# Design review: a minibinder for a ribonuclease P protein

The binder covered a patch of the ribonuclease P protein component from an Omnitrophica bacterium where a hydrophobic sheet face met a helix. An exposed strand edge offered backbone hydrogen bonds, and arginines and lysines lined the rim.

Target sequence: MTKGSFTRKEHLKKNSLIRAVFDKGTPLKAKFITVYILKRKTDTQPNRVAFIIRKRLCDKRAVLRNRFRRVLREAYRRRKHLLSGGHDLIILGATIKKDTKSPVIERELRDVFKKYCKK

Starting design, a 76-residue minibinder: NIFLEAFEAHPKEQSDLTEEQRELLREALASGDSSELDDMSDEEQTAFLLVMQKIAAKDPSISPDRVANFLGFEIQ

Computed backbone of the complex, before any changes:
Amino acid sequence: MTKGSFTRKEHLKKNSLIRAVFDKGTPLKAKFITVYILKRKTDTQPNRVAFIIRKRLCDKRAVLRNRFRRVLREAYRRRKHLLSGGHDLIILGATIKKDTKSPVIERELRDVFKKYCKK
Amino acid sequence: NIFLEAFEAHPKEQSDLTEEQRELLREALASGDSSELDDMSDEEQTAFLLVMQKIAAKDPSISPDRVANFLGFEIQ
């Protein structure tokens, strides 16, 4: 499956890095998503992101899982400019509903990033 | 059973779960079958995920990806 909107450098894949974000990252909770953000101390290279979605939905539909993945990626792609480089992120979409649309998640990401940047 | 051993070794990471929720998660980890957790609310399933991710952050033997998959989540 093509990743579409991300370069290889923007993916958060290594287990040790995922552990670090859960261990030391700043949690920011919204209605449908929770975002963990960790500022890397030593560089300003592109931000890296991992998405977490539920696999098990009503009726076990892979189409819905792929849709939720797409909704999260699209929302992030549109709002990632609000966060400067050098961050590792985890975006958890565990409470997204069947009818949740990308613009709703975009607004939540905007608000999360603005809140994070204010500190 | 690595997941169960890690769960038992990290009681402080479980503070957001009720006693009943801890027992349900323990039983799923012990049996290797998470299907009964699917009946719980989205919020409860998320709480189980976050507990095991916090444990994985402190225990390098626990793969964040594998324990998420066991609990019905996917890390992309």

The binder's fourth helix lay across target F22, Y36, L92 and A94, while the following loop and fifth helix met target R19. A short terminal binder strand paired with target F51 and I53. All structures and binding changes here were computed from modelled interfaces, not measured. Each trial was built on and compared with the incumbent, the best design at that point.

## Trial 1: F73L+E74D

F73L+E74D, in the binder's strand, was expected to hurt badly. Leucine still touched target I52 and R54, but without phenylalanine's broad ring. Aspartate kept the backbone pairing but lost the salt bridge to target R69, plausibly through shorter reach. Binder salt bridges to target R56 and K97 also disappeared, and neither mutation could be blamed alone.

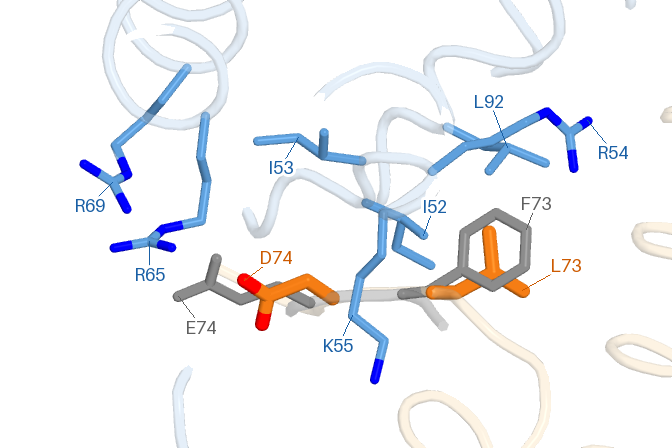
F73L+E74D beside target I52, R54 and R69, with old side chains in gray, new ones in orange and target residues in blue. These views use one predicted model apiece and draw its polar contacts as dashes; only those that persist from model to model count as bonds in the text.

## Trial 2: A57V+K58L+F73V+E74V

The predicted effect of A57V+K58L+F73V+E74V was strongly negative. The variant could not be placed reliably, so its contacts were unknown. It lacked the strand's aromatic ring and the charges that had paired binder K58 with target D23 and binder E74 with target R69, any of which might have mattered.

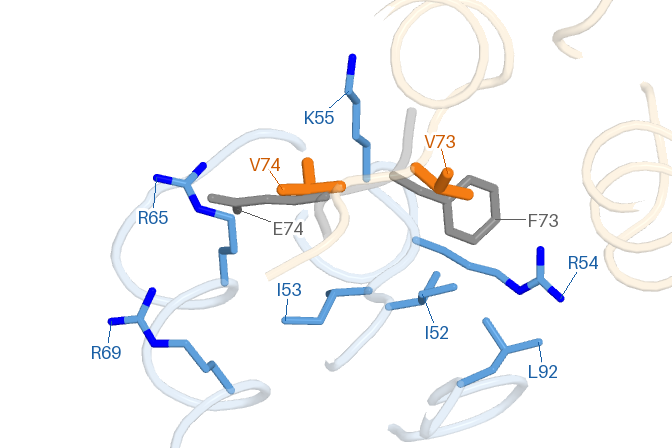
F73V+E74V shown with target I52, R54, K55 and R69.

## Trial 3: Q53M+F73W

Q53M+F73W was expected to help, and both mutations were carried forward in a new incumbent. In the fourth helix, methionine kept glutamine's contact with target F22, offering that ring a less polar partner. In the strand, tryptophan retained target I52 and R54 and also reached I53, L92 and A94. Better hydrophobic coverage was a plausible explanation, although the two contributions could not be separated.

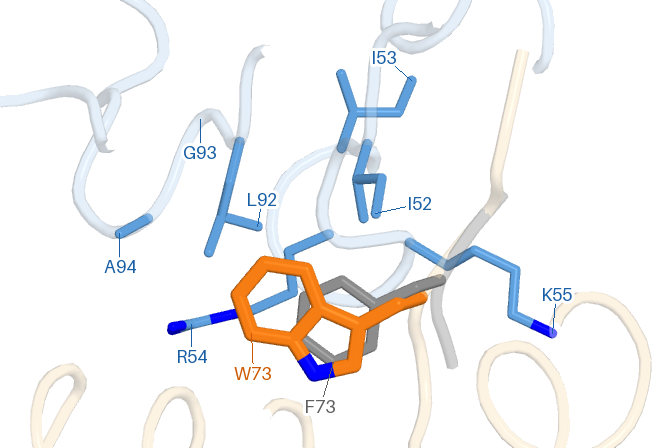
F73W among target I52, I53, R54, L92 and A94.

## Trial 4: D42E+T46Y+M53R+P60M

For D42E+T46Y+M53R+P60M, the prediction was sharply negative, with no dependable binding arrangement. In the incumbent's fourth helix, D42 had paired with target R54 and K97, T46 had rested on target A94, and M53 on target F22. A bulky tyrosine or a charged arginine might have fitted those sites poorly, but the cause remained unresolved.

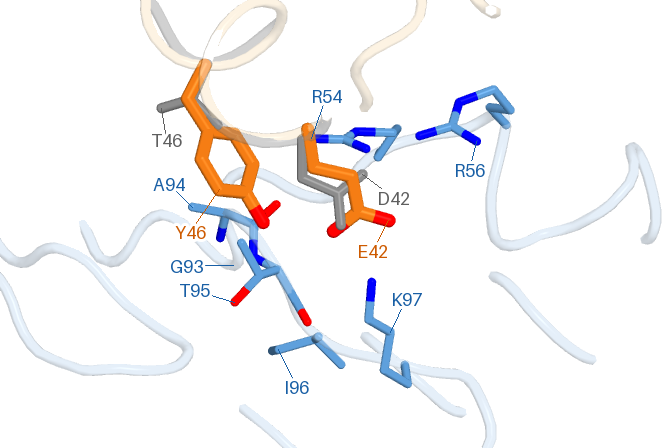
D42E+T46Y laid onto the earlier design's pose, near target R54, A94 and K97.

## Trial 5: D38E+I75M

D38E+I75M was expected to make little difference, so the incumbent stayed. In the third helix, glutamate turned a packing contact with target R56 into a salt bridge. In the strand, methionine kept isoleucine's contact with target I52 and extended to I18. The longer side chains gained interactions without an evident predicted benefit.

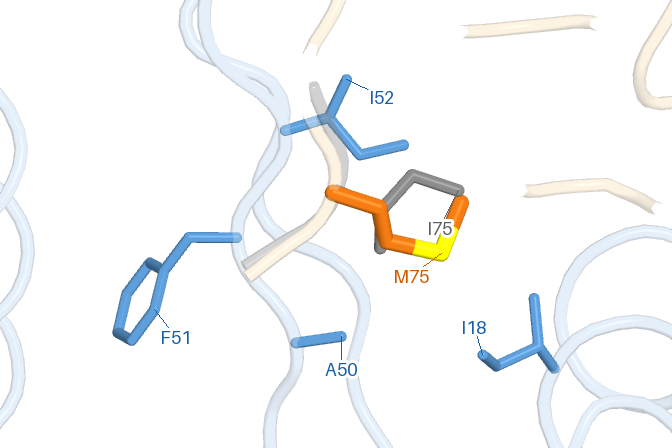
I75M beside target I18 and I52.

## Trial 6: P60K+I62L+S63A+W73Y

The predicted effect of P60K+I62L+S63A+W73Y was roughly neutral, and it was not adopted. Binder loop positions 60 and 62 still held target R19 through their backbones, which probably explained their tolerance, while position 63 remained peripheral. Tyrosine kept target I52 and R54 but gave up tryptophan's wider contacts. This suggested that an aromatic ring mattered more than its full reach.

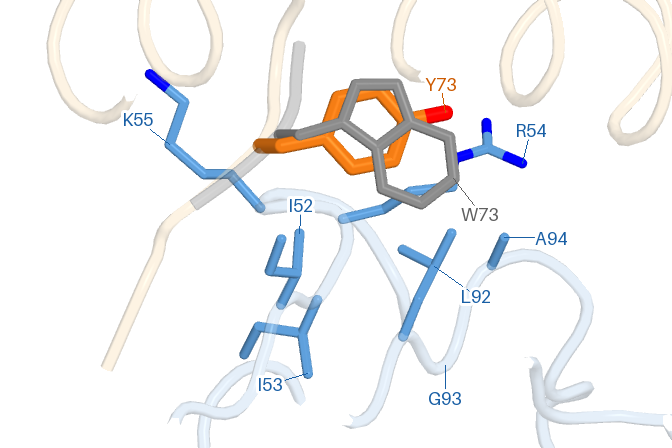
W73Y shown with target I52, R54, L92 and A94.

## Trial 7: L49V+L50I+D59N+P60V

L49V+L50I+D59N+P60V left predicted binding about level, and the incumbent stood. In the fourth helix, the shorter V49 only grazed target L92, where leucine had packed, while I50 preserved contact with target Y36. The binder's loop kept its backbone bond to target R19. Other losses, including binder W73 against target L92, appeared tolerable.

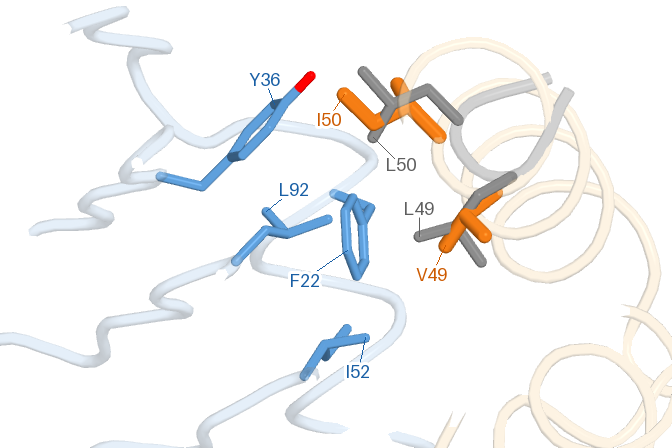
L49V+L50I near target Y36, I52 and L92.

## Trial 8: D38E+N69R+E74A+I75E

D38E+N69R+E74A+I75E was expected to hurt severely. Alanine removed the salt bridge that binder E74 made with target R65 in this incumbent. Binder E75 scarcely reached target I52, a hydrophobic partner better suited to the original isoleucine. Binder position 38 lost target R56, and position 69 lost its side-chain bond to target K55. The strand's backbone pairing survived, suggesting that it was insufficient without suitable side chains.

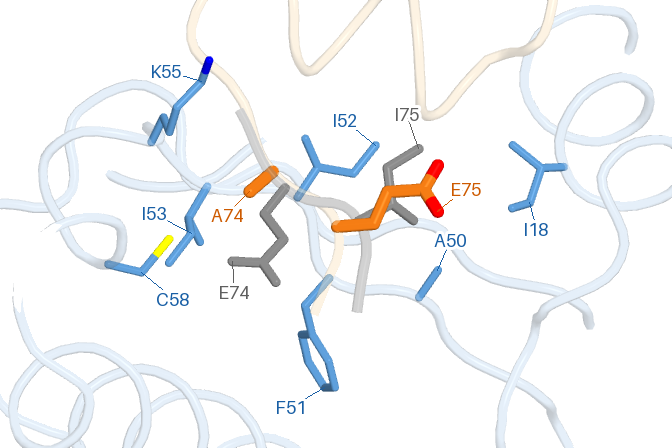
E74A+I75E alongside target I18, F51, I52 and I53.

## Trial 9: D42W+A56Q+P64D+Q76R

A large negative effect was predicted for D42W+A56Q+P64D+Q76R. Tryptophan exchanged aspartate's salt bridges to target R54 and K97 for packing around target L92 and A94, and the binder shifted. Binder position 56 lost its backbone bond to target R19, while D64 lost proline's contacts with target I18 and R19. Binder R76 stayed paired but no longer hydrogen-bonded to target R69. The new packing apparently could not offset these losses.

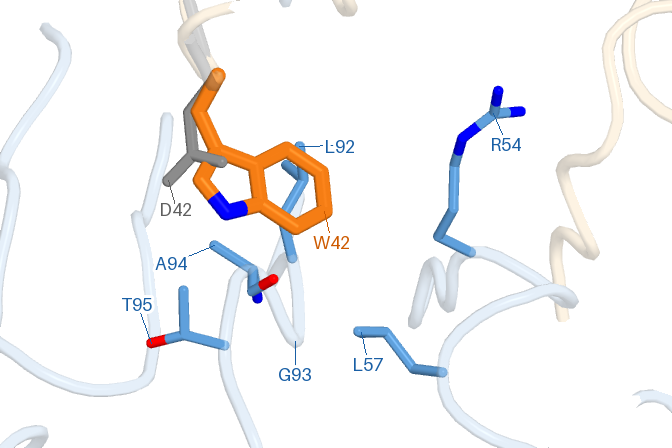
D42W near target R54, L92, A94 and T95, with the old binder laid onto the new pose.

## Trial 10: L49M+W73Q

With L49M+W73Q, the predicted effect was heavily negative. Methionine kept leucine's contact with target L92 and added I52, whereas glutamine retained only target I52 and R54. Tyrosine had touched those same residues in trial 6 without an overall penalty. A flexible polar amide therefore seemed a poor substitute for a ring, though methionine could have contributed.

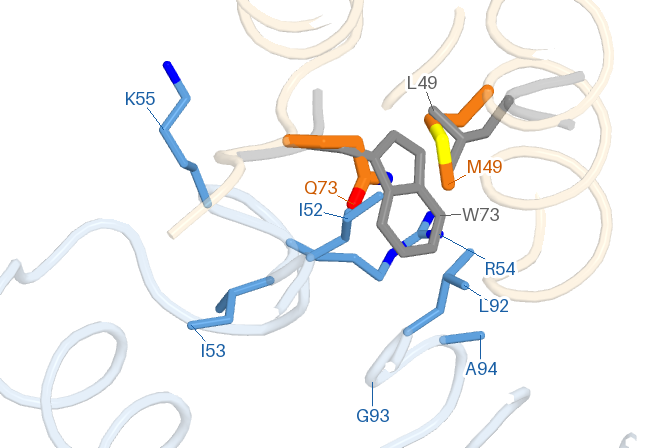
L49M+W73Q among target I52, R54, L92 and A94.

## Trial 11: E74M+I75A

E74M+I75A was expected to hurt. The strand's backbone bond to target I53 persisted, but methionine could not replace glutamate's salt bridge to target R65. Alanine merely brushed target I52, where isoleucine had packed. As in trial 8, charge pairing and hydrophobic contact were lost together, leaving their separate importance uncertain.

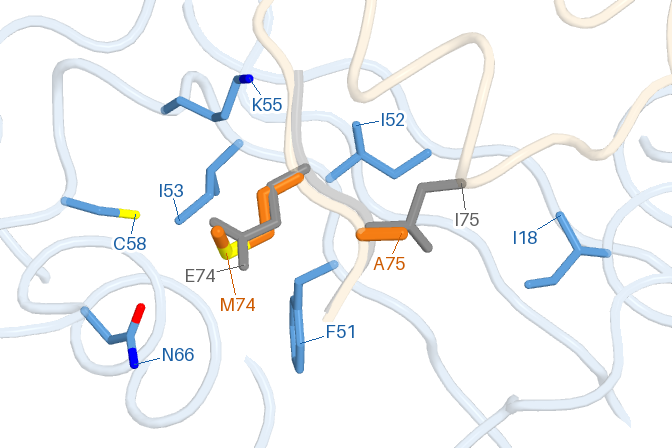
E74M+I75A next to target F51, I52 and I53.

## Trial 12: K12E+D38K+D39K+I62V

The predicted effect of K12E+D38K+D39K+I62V was positive, and all four mutations entered the incumbent. Binder positions 12, in a loop, and 39, in the third helix, had no stable target contact before or after. Binder K38 lost aspartate's contact with target R56, and V62 kept the backbone bond to target R19. These contacts did not explain the gain.

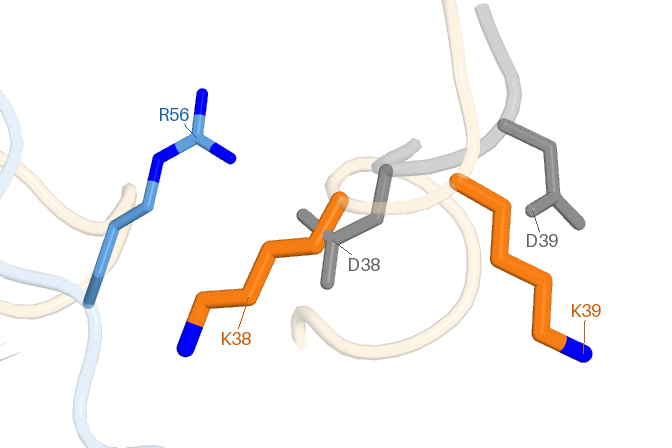
D38K+D39K shown with target R56.

## Trial 13: A57M+D65V

A57M+D65V was expected to hurt greatly. Methionine touched target R19, F22 and D23, just as alanine had, while binder position 65 remained marginal in the fifth helix. Farther away, binder D42 lost its backbone bond to target R54, and binder E43 and L49 lost target T95 and L92, respectively. Extra bulk at position 57 might have disturbed the seating of the fourth helix.

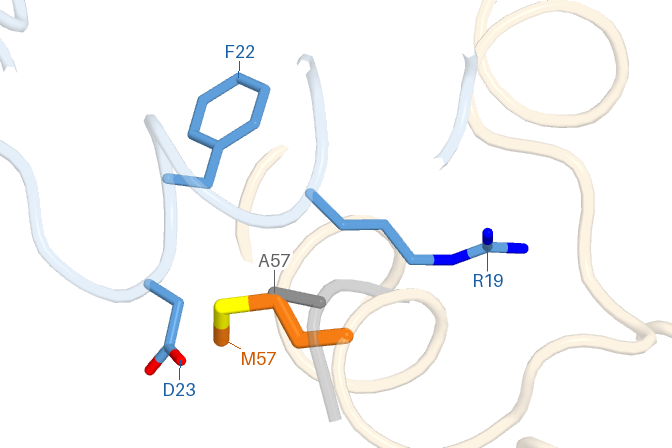
A57M beside target R19, F22 and D23.

## Trial 14: D42G+M53E+A56E+P60F

D42G+M53E+A56E+P60F had a strongly negative predicted effect and yielded no trustworthy complex. Glycine removed the carboxylate that had paired with target R54 and K97, and might also have loosened the helix. M53E put a charge where methionine had met target F22. Both were plausible causes, but the mutations at binder positions 56 and 60, backbone partners of target R19, could not be excluded.

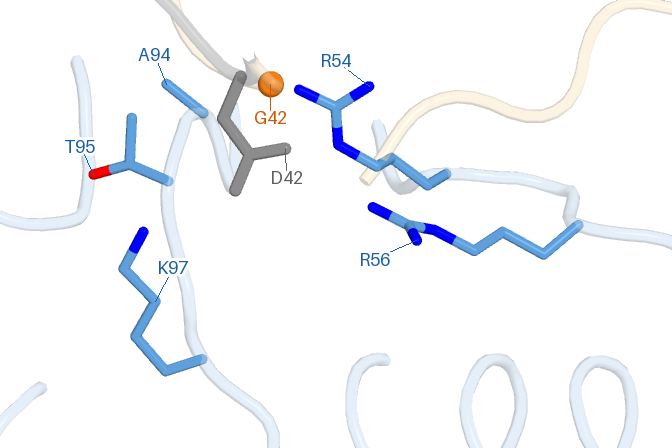
D42G laid onto the earlier design's pose, near target R54, T95 and K97.

## Trial 15: T46I+V62I+P64D+E74Y

T46I+V62I+P64D+E74Y was expected to hurt substantially, and the variant's placement was uncertain. It removed the threonine hydroxyl bonded to the backbone of target A94, the proline resting against the target helix, and the glutamate paired with target R65. V62I merely restored a residue of earlier incumbents, making the other mutations likelier causes.

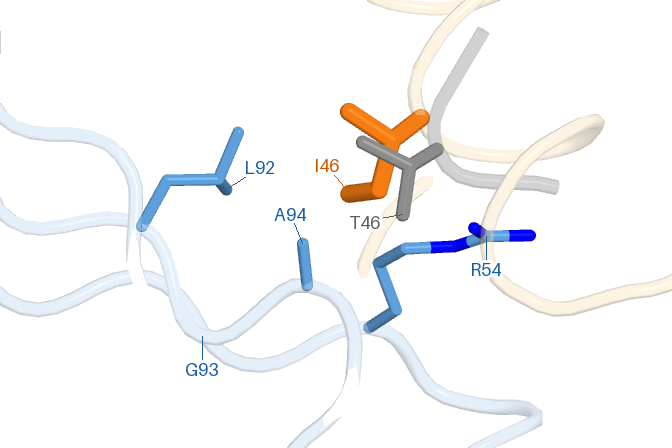
T46I shown with target R54, L92, G93 and A94.

## Trial 16: I2A+E13D+E23R+N69D

Essentially no change was predicted for I2A+E13D+E23R+N69D, and the incumbent remained. The first three positions made no lasting target contact in either design. In the fifth helix, aspartate traded asparagine's hydrogen bonds to target K55 for a salt bridge, while binder D42 lost its backbone bond to target R54. The new charge pair brought no apparent net advantage.

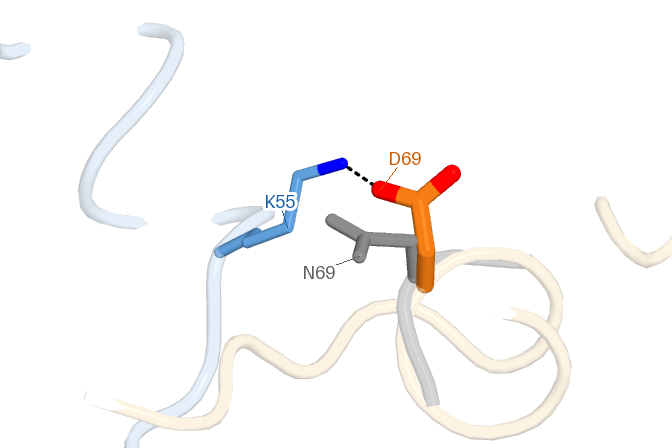
N69D beside target K55.

## The final design and what the target favored

The best design came from trial 12 and combined Q53M+F73W with K12E+D38K+D39K+I62V. Together, these mutations were expected to help greatly relative to the start, and the interface was modelled with confidence.

Final sequence: NIFLEAFEAHPEEQSDLTEEQRELLREALASGDSSELKKMSDEEQTAFLLVMMKIAAKDPSVSPDRVANFLGWEIQ

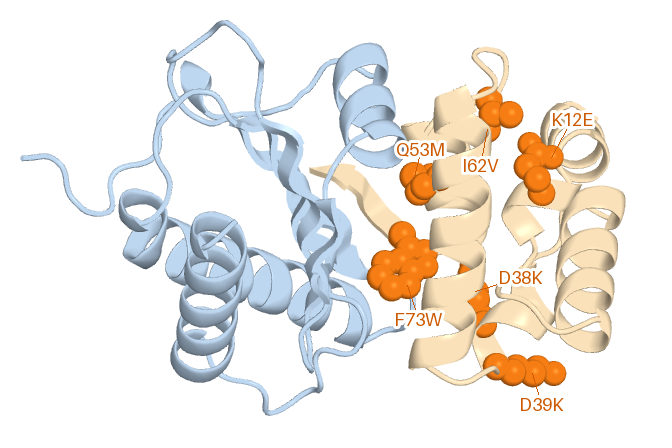
The whole final complex, with the target in pale blue, the binder in pale orange and side chains that differ from the start as orange spheres.

The predictions favored a binder strand paired with the target's sheet edge and carrying an aromatic residue at position 73, either tryptophan or apparently tyrosine. They also favored glutamate at binder position 74, within reach of target R65 or R69, and isoleucine or methionine at 75 against target I52. Every variant with a nonaromatic residue at 73 or a replacement at 74 fared worse, although no mutation was tested alone.

Along the binder's fourth helix, the favored pattern was D42 for target R54 and K97, T46 for target A94, and hydrophobic residues at 49, 50 and 53 for target L92, Y36 and F22. Small binder residues at 56 and 57 and proline at 64 appeared to suit the target helix. Binder positions 60 and 62, which held target R19 through their backbones, allowed more variety.

The predictions argued against charge at binder positions 53 and 75, bulk at 56 and 57, and replacement of D42. They favored keeping the centre hydrophobic and the acids at binder positions 42 and 74 paired with the basic rim, whereas additional salt bridges to target K55 or R56 offered no evident gain.